# Minibinder variants against a Bacillaceae ABM domain protein

The target was an ABM domain-containing protein from Bacillaceae, possibly one domain of a longer chain.

Target sequence: MFVVNASFETEKKFEERLKQKAKKNKTEIEEAKGNLSFECWKKDSADKVEYIFVSKWEEKQFFQAWISREEHVNEHKEANKKKTKAFSEAMEIKKTLRFYEAVEEDILS

Starting minibinder, 82 residues: GKYDGMSLDELEHAIDDAEMPLAFFGNELAEAKHELKYSGSSARRAKARRQIPEFTRYIGFFSRRERMLLAARKRALKRAAQ

Structure prediction before any mutation:
């Protein structure tokens, strides 16, 4: 099992943009071959909000196939943009991507 | 250029989404190079040797796409300032 952790941190006033990003990613990722799950976690602080997208895949190759599609990136952006509010100002997003392999249950027992 | 038909907002979303494939294939390439250099397994080294050109090609593709999107955004910002 291959795990992707994608963290997006921004100012609280931009939280709606992170919510729309989470909705778009949930739809796209849950339709992908070999996806096992998609979860979105939130952390609030005094001046920032962080959304963490955690996706689990049967194998790394399924994630690789999904992320390498040219048409997927272009097609989804145009479609999802019509559902997203237009934003006229630049949003500073701190992005952190981490990749993991699940430790097998036999090792943990 | 290729992306000049996109609005500034469309370009920002496209640029935002371009980073994940670069991060992923960058990590995969580094791991493959490490396997090729240090693995005691001839099978793992042979796999790494096949993977390196593939991952390099993906990085090249997504890097070029990101550069073109950034250039299109720069042109869009100039048009908005006029």
């Amino acid at each position: 099992m291959f795990v992707v952790n994608a963290s997006f941190e921004t100012e609280k006033k931009f939280e709606e943009r992170l919510k729309q990003k989470a909705k778009k990613n949930k739809t796209e990722i849950e339709e992908a071959k070999g996806n096992l799950s998609f979860e979105c976690w939130k952390k609030d602080s005094a001046d920032k909000v962080e959304y963490i997208f955690v996706s689990k895949w049967e194998e790394k190759q399924f994630f690789q196939a999904w992320i390498s599609r040219e048409e997927h990136v272009n097609e989804h952006k145009e479609a999802n943009k019509k559902k997203t509010k237009a934003f006229s100002e630049a949003m500073e997003i701190k992005k952190t991507l981490r990749f993991y392999e699940a430790v097998e249950e036999d090792i943990l027992s | 250029g290729k992306y000049d038909g996109m609005s500034l907002d469309e370009l920002e979303h496209a640029i935002d989404d371009a980073e994940m494939p670069l991060a992923f294939f960058g990590n995969e390439l580094a791991e493959a190079k490490h396997e090729l250099k240090y693995s005691g397994s001839s099978a793992r080294r042979a796999k790494a040797r096949r993977q390196i050109p593939e991952f390099t090609r993906y990085i090249g593709f997504f890097s070029r796409r990101e550069r073109m999107l950034l250039a299109a955004r720069k042109r869009a910002l100039k048009r908005a300032a006029q």

The target's site combined hydrophobic residues from its strands (Phe2, Leu97, Phe99) and a helix (Phe63, Ile67) with charged residues including Arg17, Lys21, Glu28, Lys60, Glu70 and Lys95. The binder met it with two helices.

All structures and binding effects were predictions from computer-generated interfaces, not measurements. Each variant was built on, and compared with, the best design up to that point, called the working design.

## Variant 1: phenylalanine 62 to glutamine

Phenylalanine 62 to glutamine was predicted to come out behind the starting design. On the binder's second helix, Phe62 had rested against target Ser68. Glutamine lay against target Glu71 instead, and the binder shifted. Its Asp9 gained a salt bridge to target Arg17, while its Asp16 lost a backbone hydrogen bond to target Lys95. A flexible amide may have replaced the ring's packing surface poorly.

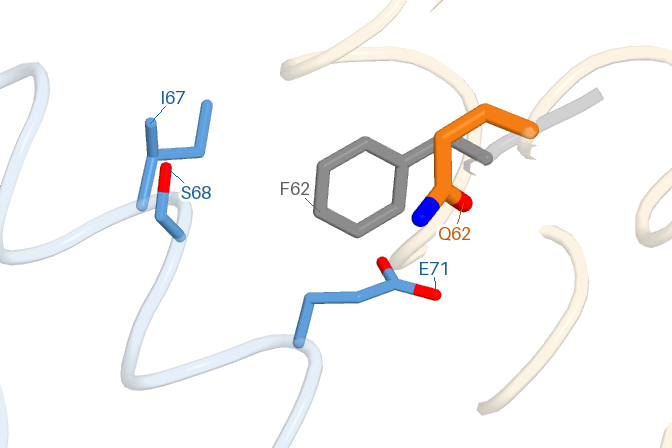
Binder phenylalanine 62 (gray) to glutamine (orange), with target Ile67, Ser68 and Glu71 in blue. These views use one predicted model apiece and draw its polar contacts as dashes; the text counts only contacts that most of the models share.

## Variant 2: alanine 14 to glutamine, methionine 20 to tryptophan

With alanine 14 to glutamine and methionine 20 to tryptophan, predicted binding trailed that of the working design. Binder Gln14 added a hydrogen bond to target Asn74. Binder Trp20 kept methionine's contacts with target Phe63 and Leu97 but exchanged Ile67 for Val4 and Ala6. The binder moved, taking its Phe25 and Tyr58 off target Ser68. The bulky indole may have displaced it, although neither mutation was tried alone.

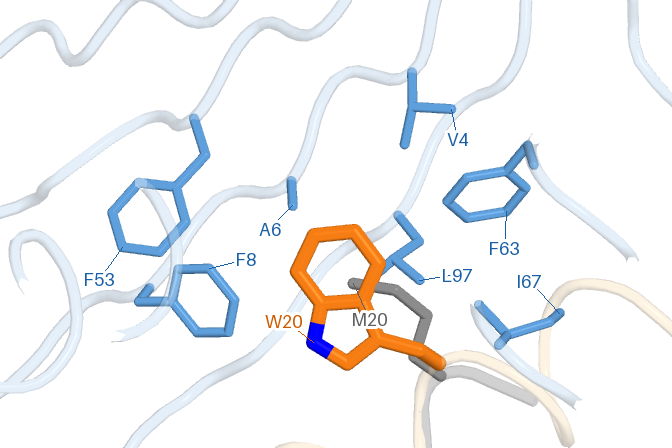
Binder methionine 20 to tryptophan, with target residues including Val4, Ala6, Phe63, Ile67 and Leu97.

## Variant 3: phenylalanine 55 to tyrosine

For phenylalanine 55 to tyrosine, predicted affinity was essentially flat. Both rings only grazed target Gln64 from the second helix. Although the binder shifted, the added hydroxyl found no steady partner, and the mutation was not kept.

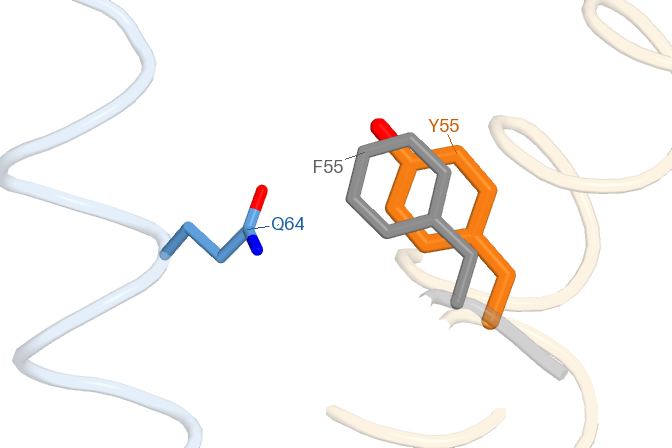
Binder phenylalanine 55 to tyrosine, with target Gln64.

## Variant 4: phenylalanine 24 to asparagine

On taking phenylalanine 24 to asparagine, the binder was expected to engage the target far less well. From the first helix, the ring had nestled among target Phe2, Lys60, Phe63, Gln64, Ile67 and Phe99. The variant could not be placed reliably, so its contacts were unknown. A small polar amide was probably unable to fill this largely hydrophobic pocket.

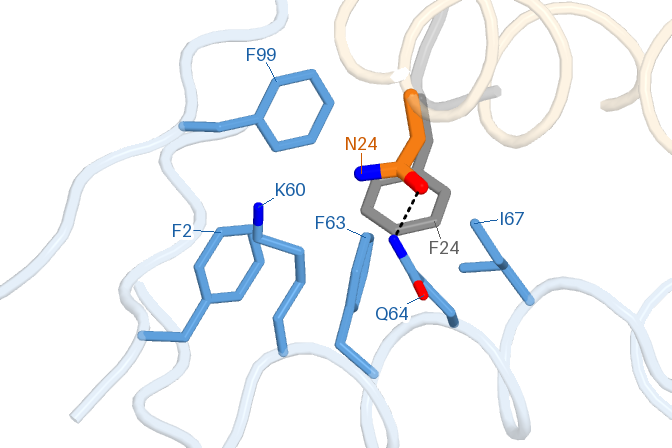
Binder phenylalanine 24 to asparagine, with target Phe2, Lys60, Phe63, Gln64, Ile67 and Phe99.

## Variant 5: phenylalanine 25 to asparagine

Phenylalanine 25 to asparagine was predicted to fall behind the working design. The binder's ring had covered target Gln64, Ile67 and Ser68. In a shifted pose, asparagine formed hydrogen bonds to target Gln64 and Ser68. These apparently did not repay the lost packing, perhaps because polar groups must give up water to pair.

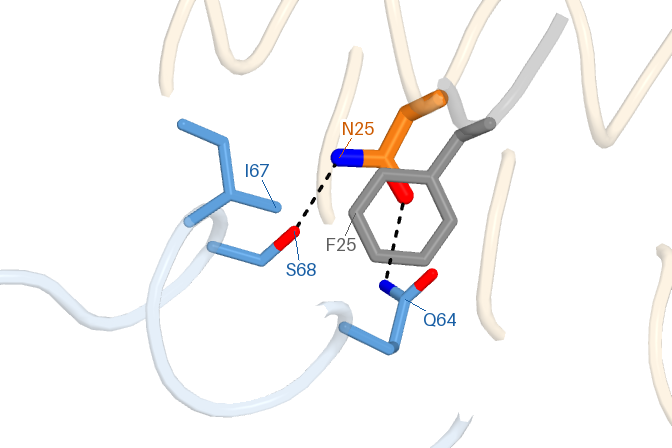
Binder phenylalanine 25 to asparagine, with target Gln64, Ile67 and Ser68.

## Variant 6: phenylalanine 61 to asparagine

Modelled binding with phenylalanine 61 to asparagine resembled that of the working design. The ring had leaned on target Glu70, whereas asparagine held no lasting contact. As the binder moved, its Asp17 traded a salt bridge with target Lys21 for a hydrogen bond to target His76. The ring seemed dispensable, but the mutation was not kept.

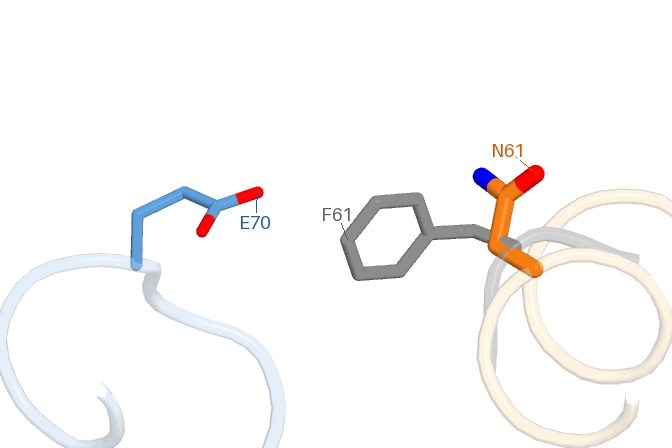
Binder phenylalanine 61 to asparagine, with target Glu70.

## Variant 7: alanine 23 to threonine

Alanine 23 to threonine left computed affinity about unchanged. Both side chains sat against target Leu97, suggesting room for a slightly larger residue but no benefit from its hydroxyl. The starting sequence remained the working design.

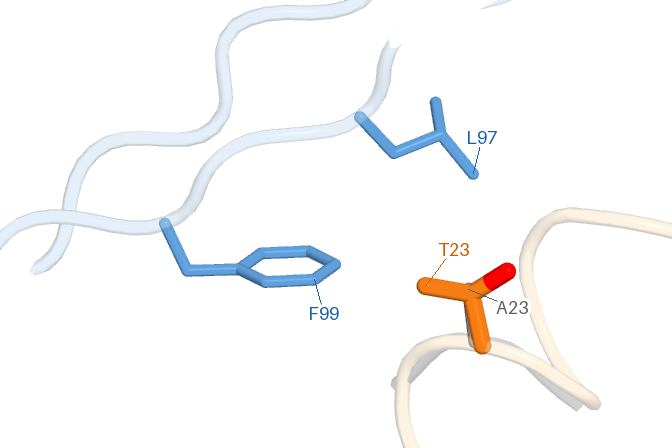
Binder alanine 23 to threonine, with target Leu97 and Phe99.

## Variant 8: asparagine 27 to glutamate, alanine 76 to phenylalanine

Together, asparagine 27 to glutamate and alanine 76 to phenylalanine were predicted to enhance engagement. Binder Glu27 settled against target Phe99, which asparagine had only brushed, plausibly through its longer side chain. Binder Phe76 lightly touched target Phe87, where alanine had made no steady contact.

The pose also changed. Binder Leu8 met target Phe87, and binder Lys2 and Glu12 formed salt bridges with target Glu75 and Arg17, respectively. Binder Asp17 lost its bridge to target Lys21, and binder Asp16 its backbone hydrogen bond to target Lys95. Neither mutation could be credited alone, and both entered the working design.

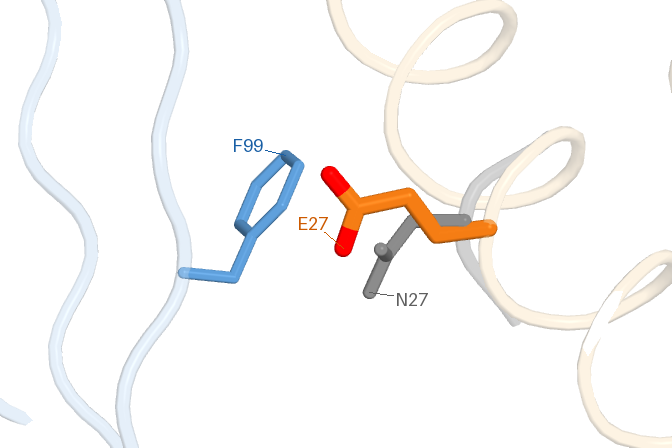
Binder asparagine 27 to glutamate, with target Phe99.

## Variant 9: arginine 57 to lysine

Arginine 57 to lysine was predicted to come out roughly level with the working design. The swap preserved the positive charge, and neither side chain held on to the target. Binder Phe61 lost contact with target Glu71 at no evident cost. Arginine was retained.

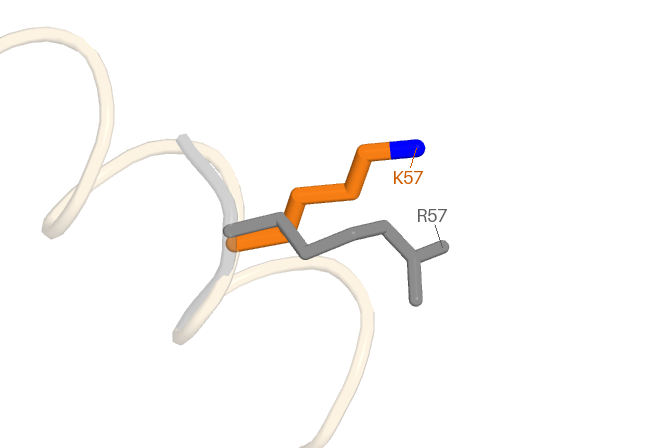
Binder arginine 57 to lysine, with no target residue near enough to draw.

## Variant 10: tyrosine 58 to histidine

With tyrosine 58 to histidine, computed binding was similar to the working design's. Tyrosine had pressed against target Ser68, which the smaller ring scarcely reached. Changes elsewhere may have balanced out: binder Leu8 gained packing with target Ser88 and Glu89, while binder His13 lost its hydrogen bond to target Glu28 and binder Met20 left target Ile67. Tyrosine stayed.

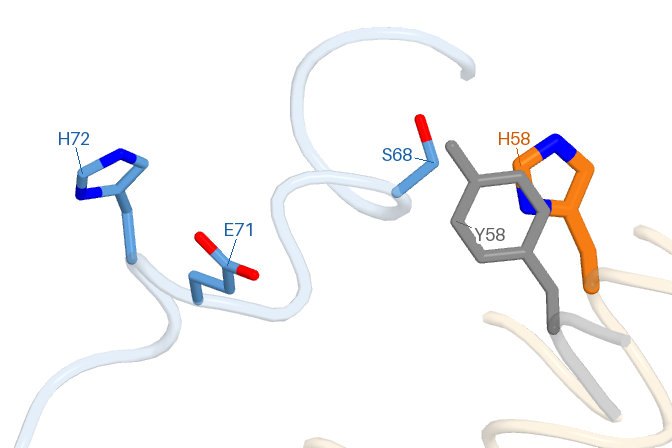
Binder tyrosine 58 to histidine, with target Ser68, Glu71 and His72.

## Variant 11: aspartate 17 to histidine

For aspartate 17 to histidine, predicted affinity went up. In the starting pose, binder Asp17 had paired with target Lys21 and Lys24, but in the working design it lay near the negative charges of target Glu28 and Glu70. Histidine, mostly neutral, packed against target Trp66 and His72, so it probably relieved repulsion while adding contact surface. The binder's Lys2 lost its salt bridge, while its Leu8 and Arg65 reached target Ser88 and Val73, respectively. The mutation was carried forward.

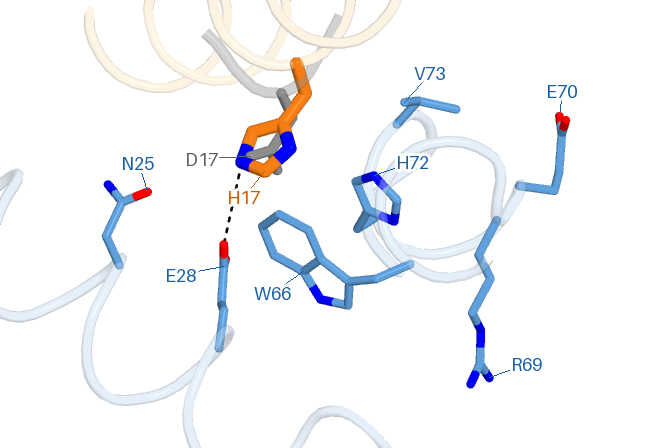
Binder aspartate 17 to histidine, with target residues including Glu28, Trp66, Glu70 and His72.

## Variant 12: glutamate 12 to leucine, proline 21 to leucine

Glutamate 12 to leucine with proline 21 to leucine was expected to impair engagement severely. Binder Glu12 had only skimmed target Met91 in this comparison, and leucine skimmed target Arg17 and Met91. Binder Leu21, like proline, lay against target Ile67. Elsewhere, binder His13, His17 and Phe24 lost contacts with target Glu28, Trp66 and Ile67, respectively. Crowding at position 21 or the lost charge at 12 could have contributed, but the pair did not separate them.

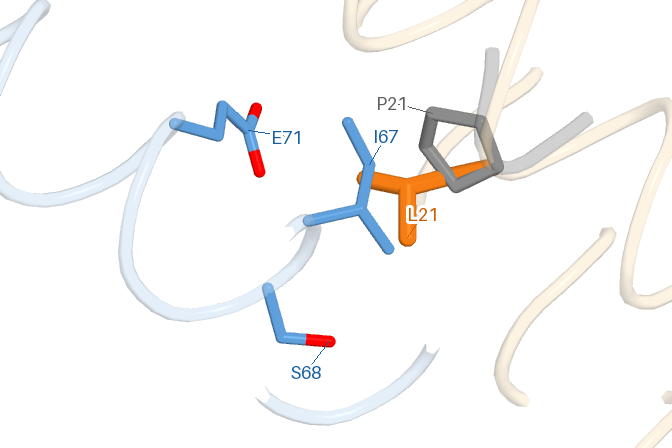
Binder proline 21 to leucine, with target Ile67, Ser68 and Glu71.

## Variant 13: glutamate 28 to tryptophan

Glutamate 28 to tryptophan was predicted to land far behind the working design. The binder's glutamate had both packed against target Lys60 and formed a salt bridge with it. Tryptophan kept only the packing, which suggested that the charge pairing mattered more than a large surface.

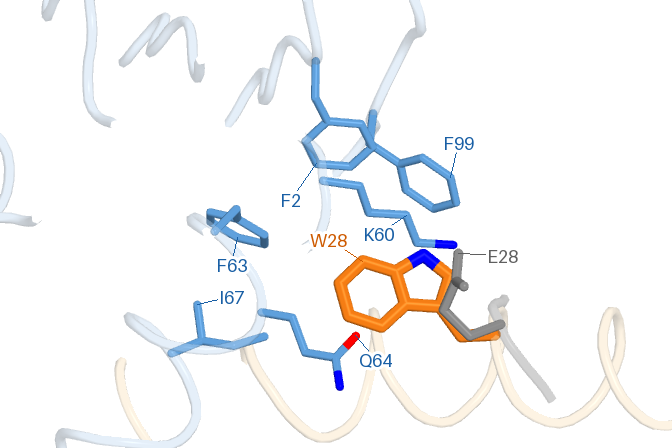
Binder glutamate 28 to tryptophan, with target residues including Lys60, Phe63 and Gln64.

## Variant 14: proline 21 to alanine

Predicted binding with proline 21 to alanine surpassed that of the working design. Alanine touched target Ile67 more lightly than proline had, but binder His17 now packed against that residue and hydrogen-bonded to its backbone. Binder Phe25 gained contact with target Ser68, while binder Phe24 and Arg65 left target Ile67 and Val73, respectively. Proline lacks the backbone hydrogen that a regular helix needs, so a small, helix-favoring residue may have let its neighbors seat better. Alanine joined the working design.

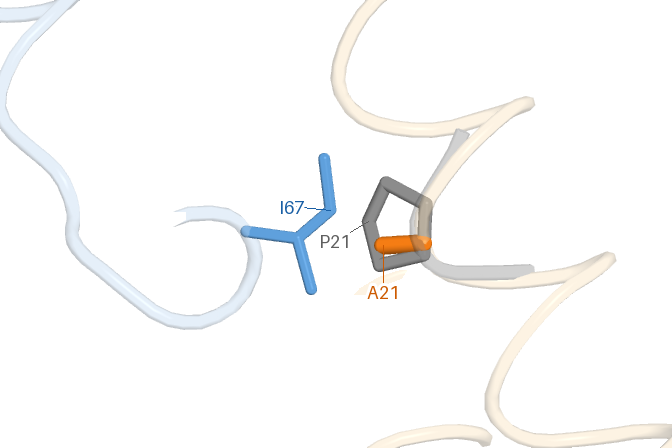
Binder proline 21 to alanine, with target Ile67.

## Variant 15: glutamate 12 to glycine

With glutamate 12 to glycine, computed affinity went down. In the working design, binder Glu12 formed a salt bridge with target Arg17, whereas glycine made no steady contact. New packing of binder Glu10 against target His76 and binder Arg65 against target Val73 did not compensate. Both the lost bridge and glycine's tendency to loosen helices were plausible causes.

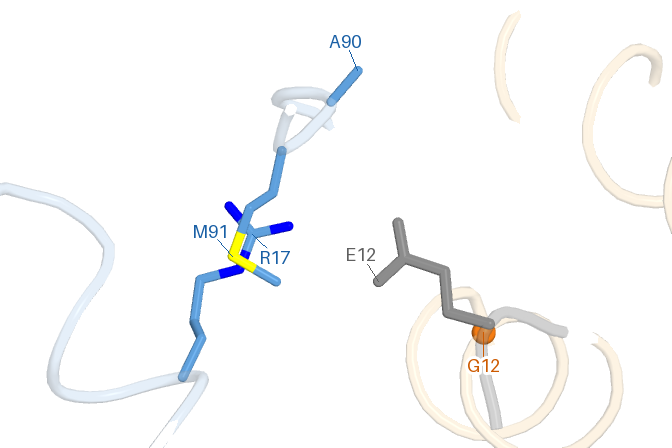
Binder glutamate 12 to glycine, with target Arg17, Ala90 and Met91.

## Variant 16: histidine 13 to tyrosine, phenylalanine 24 to methionine

On taking histidine 13 to tyrosine and phenylalanine 24 to methionine, the binder was predicted to engage much more weakly. Its Tyr13 kept histidine's packing against target Lys24 and hydrogen bond to target Glu28, and its Met24 touched the same residues as phenylalanine. Only binder Ala23's contact with target Leu97 was lost, so the contacts did little to explain the drop. Methionine may have filled the pocket less snugly than a rigid ring, but the tyrosine could not be ruled out.

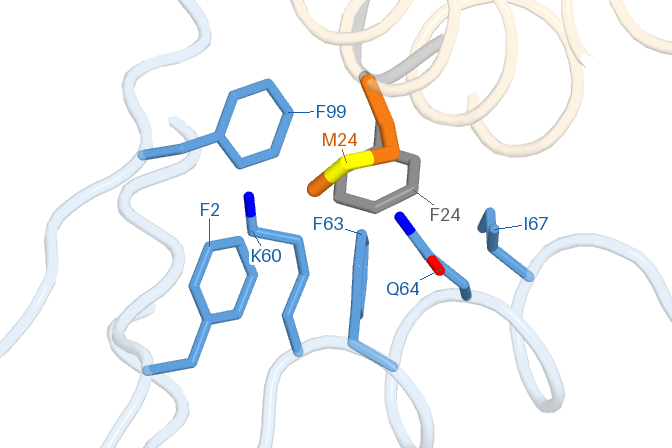
Binder phenylalanine 24 to methionine, with target Phe2, Lys60, Phe63, Gln64, Ile67 and Phe99.

## The final design and what the target favored

The best design combined asparagine 27 to glutamate, alanine 76 to phenylalanine, aspartate 17 to histidine and proline 21 to alanine. Its predicted binding was far better than the start's, and its interface was modelled with confidence.

Final sequence: GKYDGMSLDELEHAIDHAEMALAFFGEELAEAKHELKYSGSSARRAKARRQIPEFTRYIGFFSRRERMLLAARKRFLKRAAQ

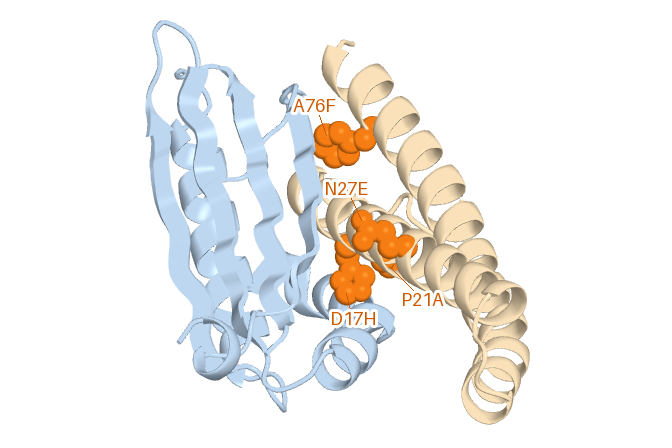
The final complex, with the target pale blue, the binder pale orange and the side chains that differ from the start as orange spheres.

The predictions favored a hydrophobic center on the binder's first helix: Phe24 among target Phe2, Phe63 and Phe99, Phe25 across target Gln64, Ile67 and Ser68, and Met20 against target Phe63, Ile67 and Leu97. Around it they favored acids facing positive charges, notably binder Glu28 at target Lys60 and binder Glu12 at target Arg17. Binder Asp16 and Glu19 also paired with target lysines but were never varied.

They preferred histidine to aspartate at binder position 17 and alanine to proline at 21, and supported binder Glu27 and Phe76 only as a pair. On the second helix, phenylalanine was favored over glutamine at 62, while positions 55, 57, 58 and 61 tolerated the swaps tried. The predictions argued against small polar residues at binder positions 24 and 25, removing the acids at 12 and 28, and placing an acid near the target's glutamates. Less certainly, since those mutations came in pairs, they also disfavored extra bulk at 20 or 21.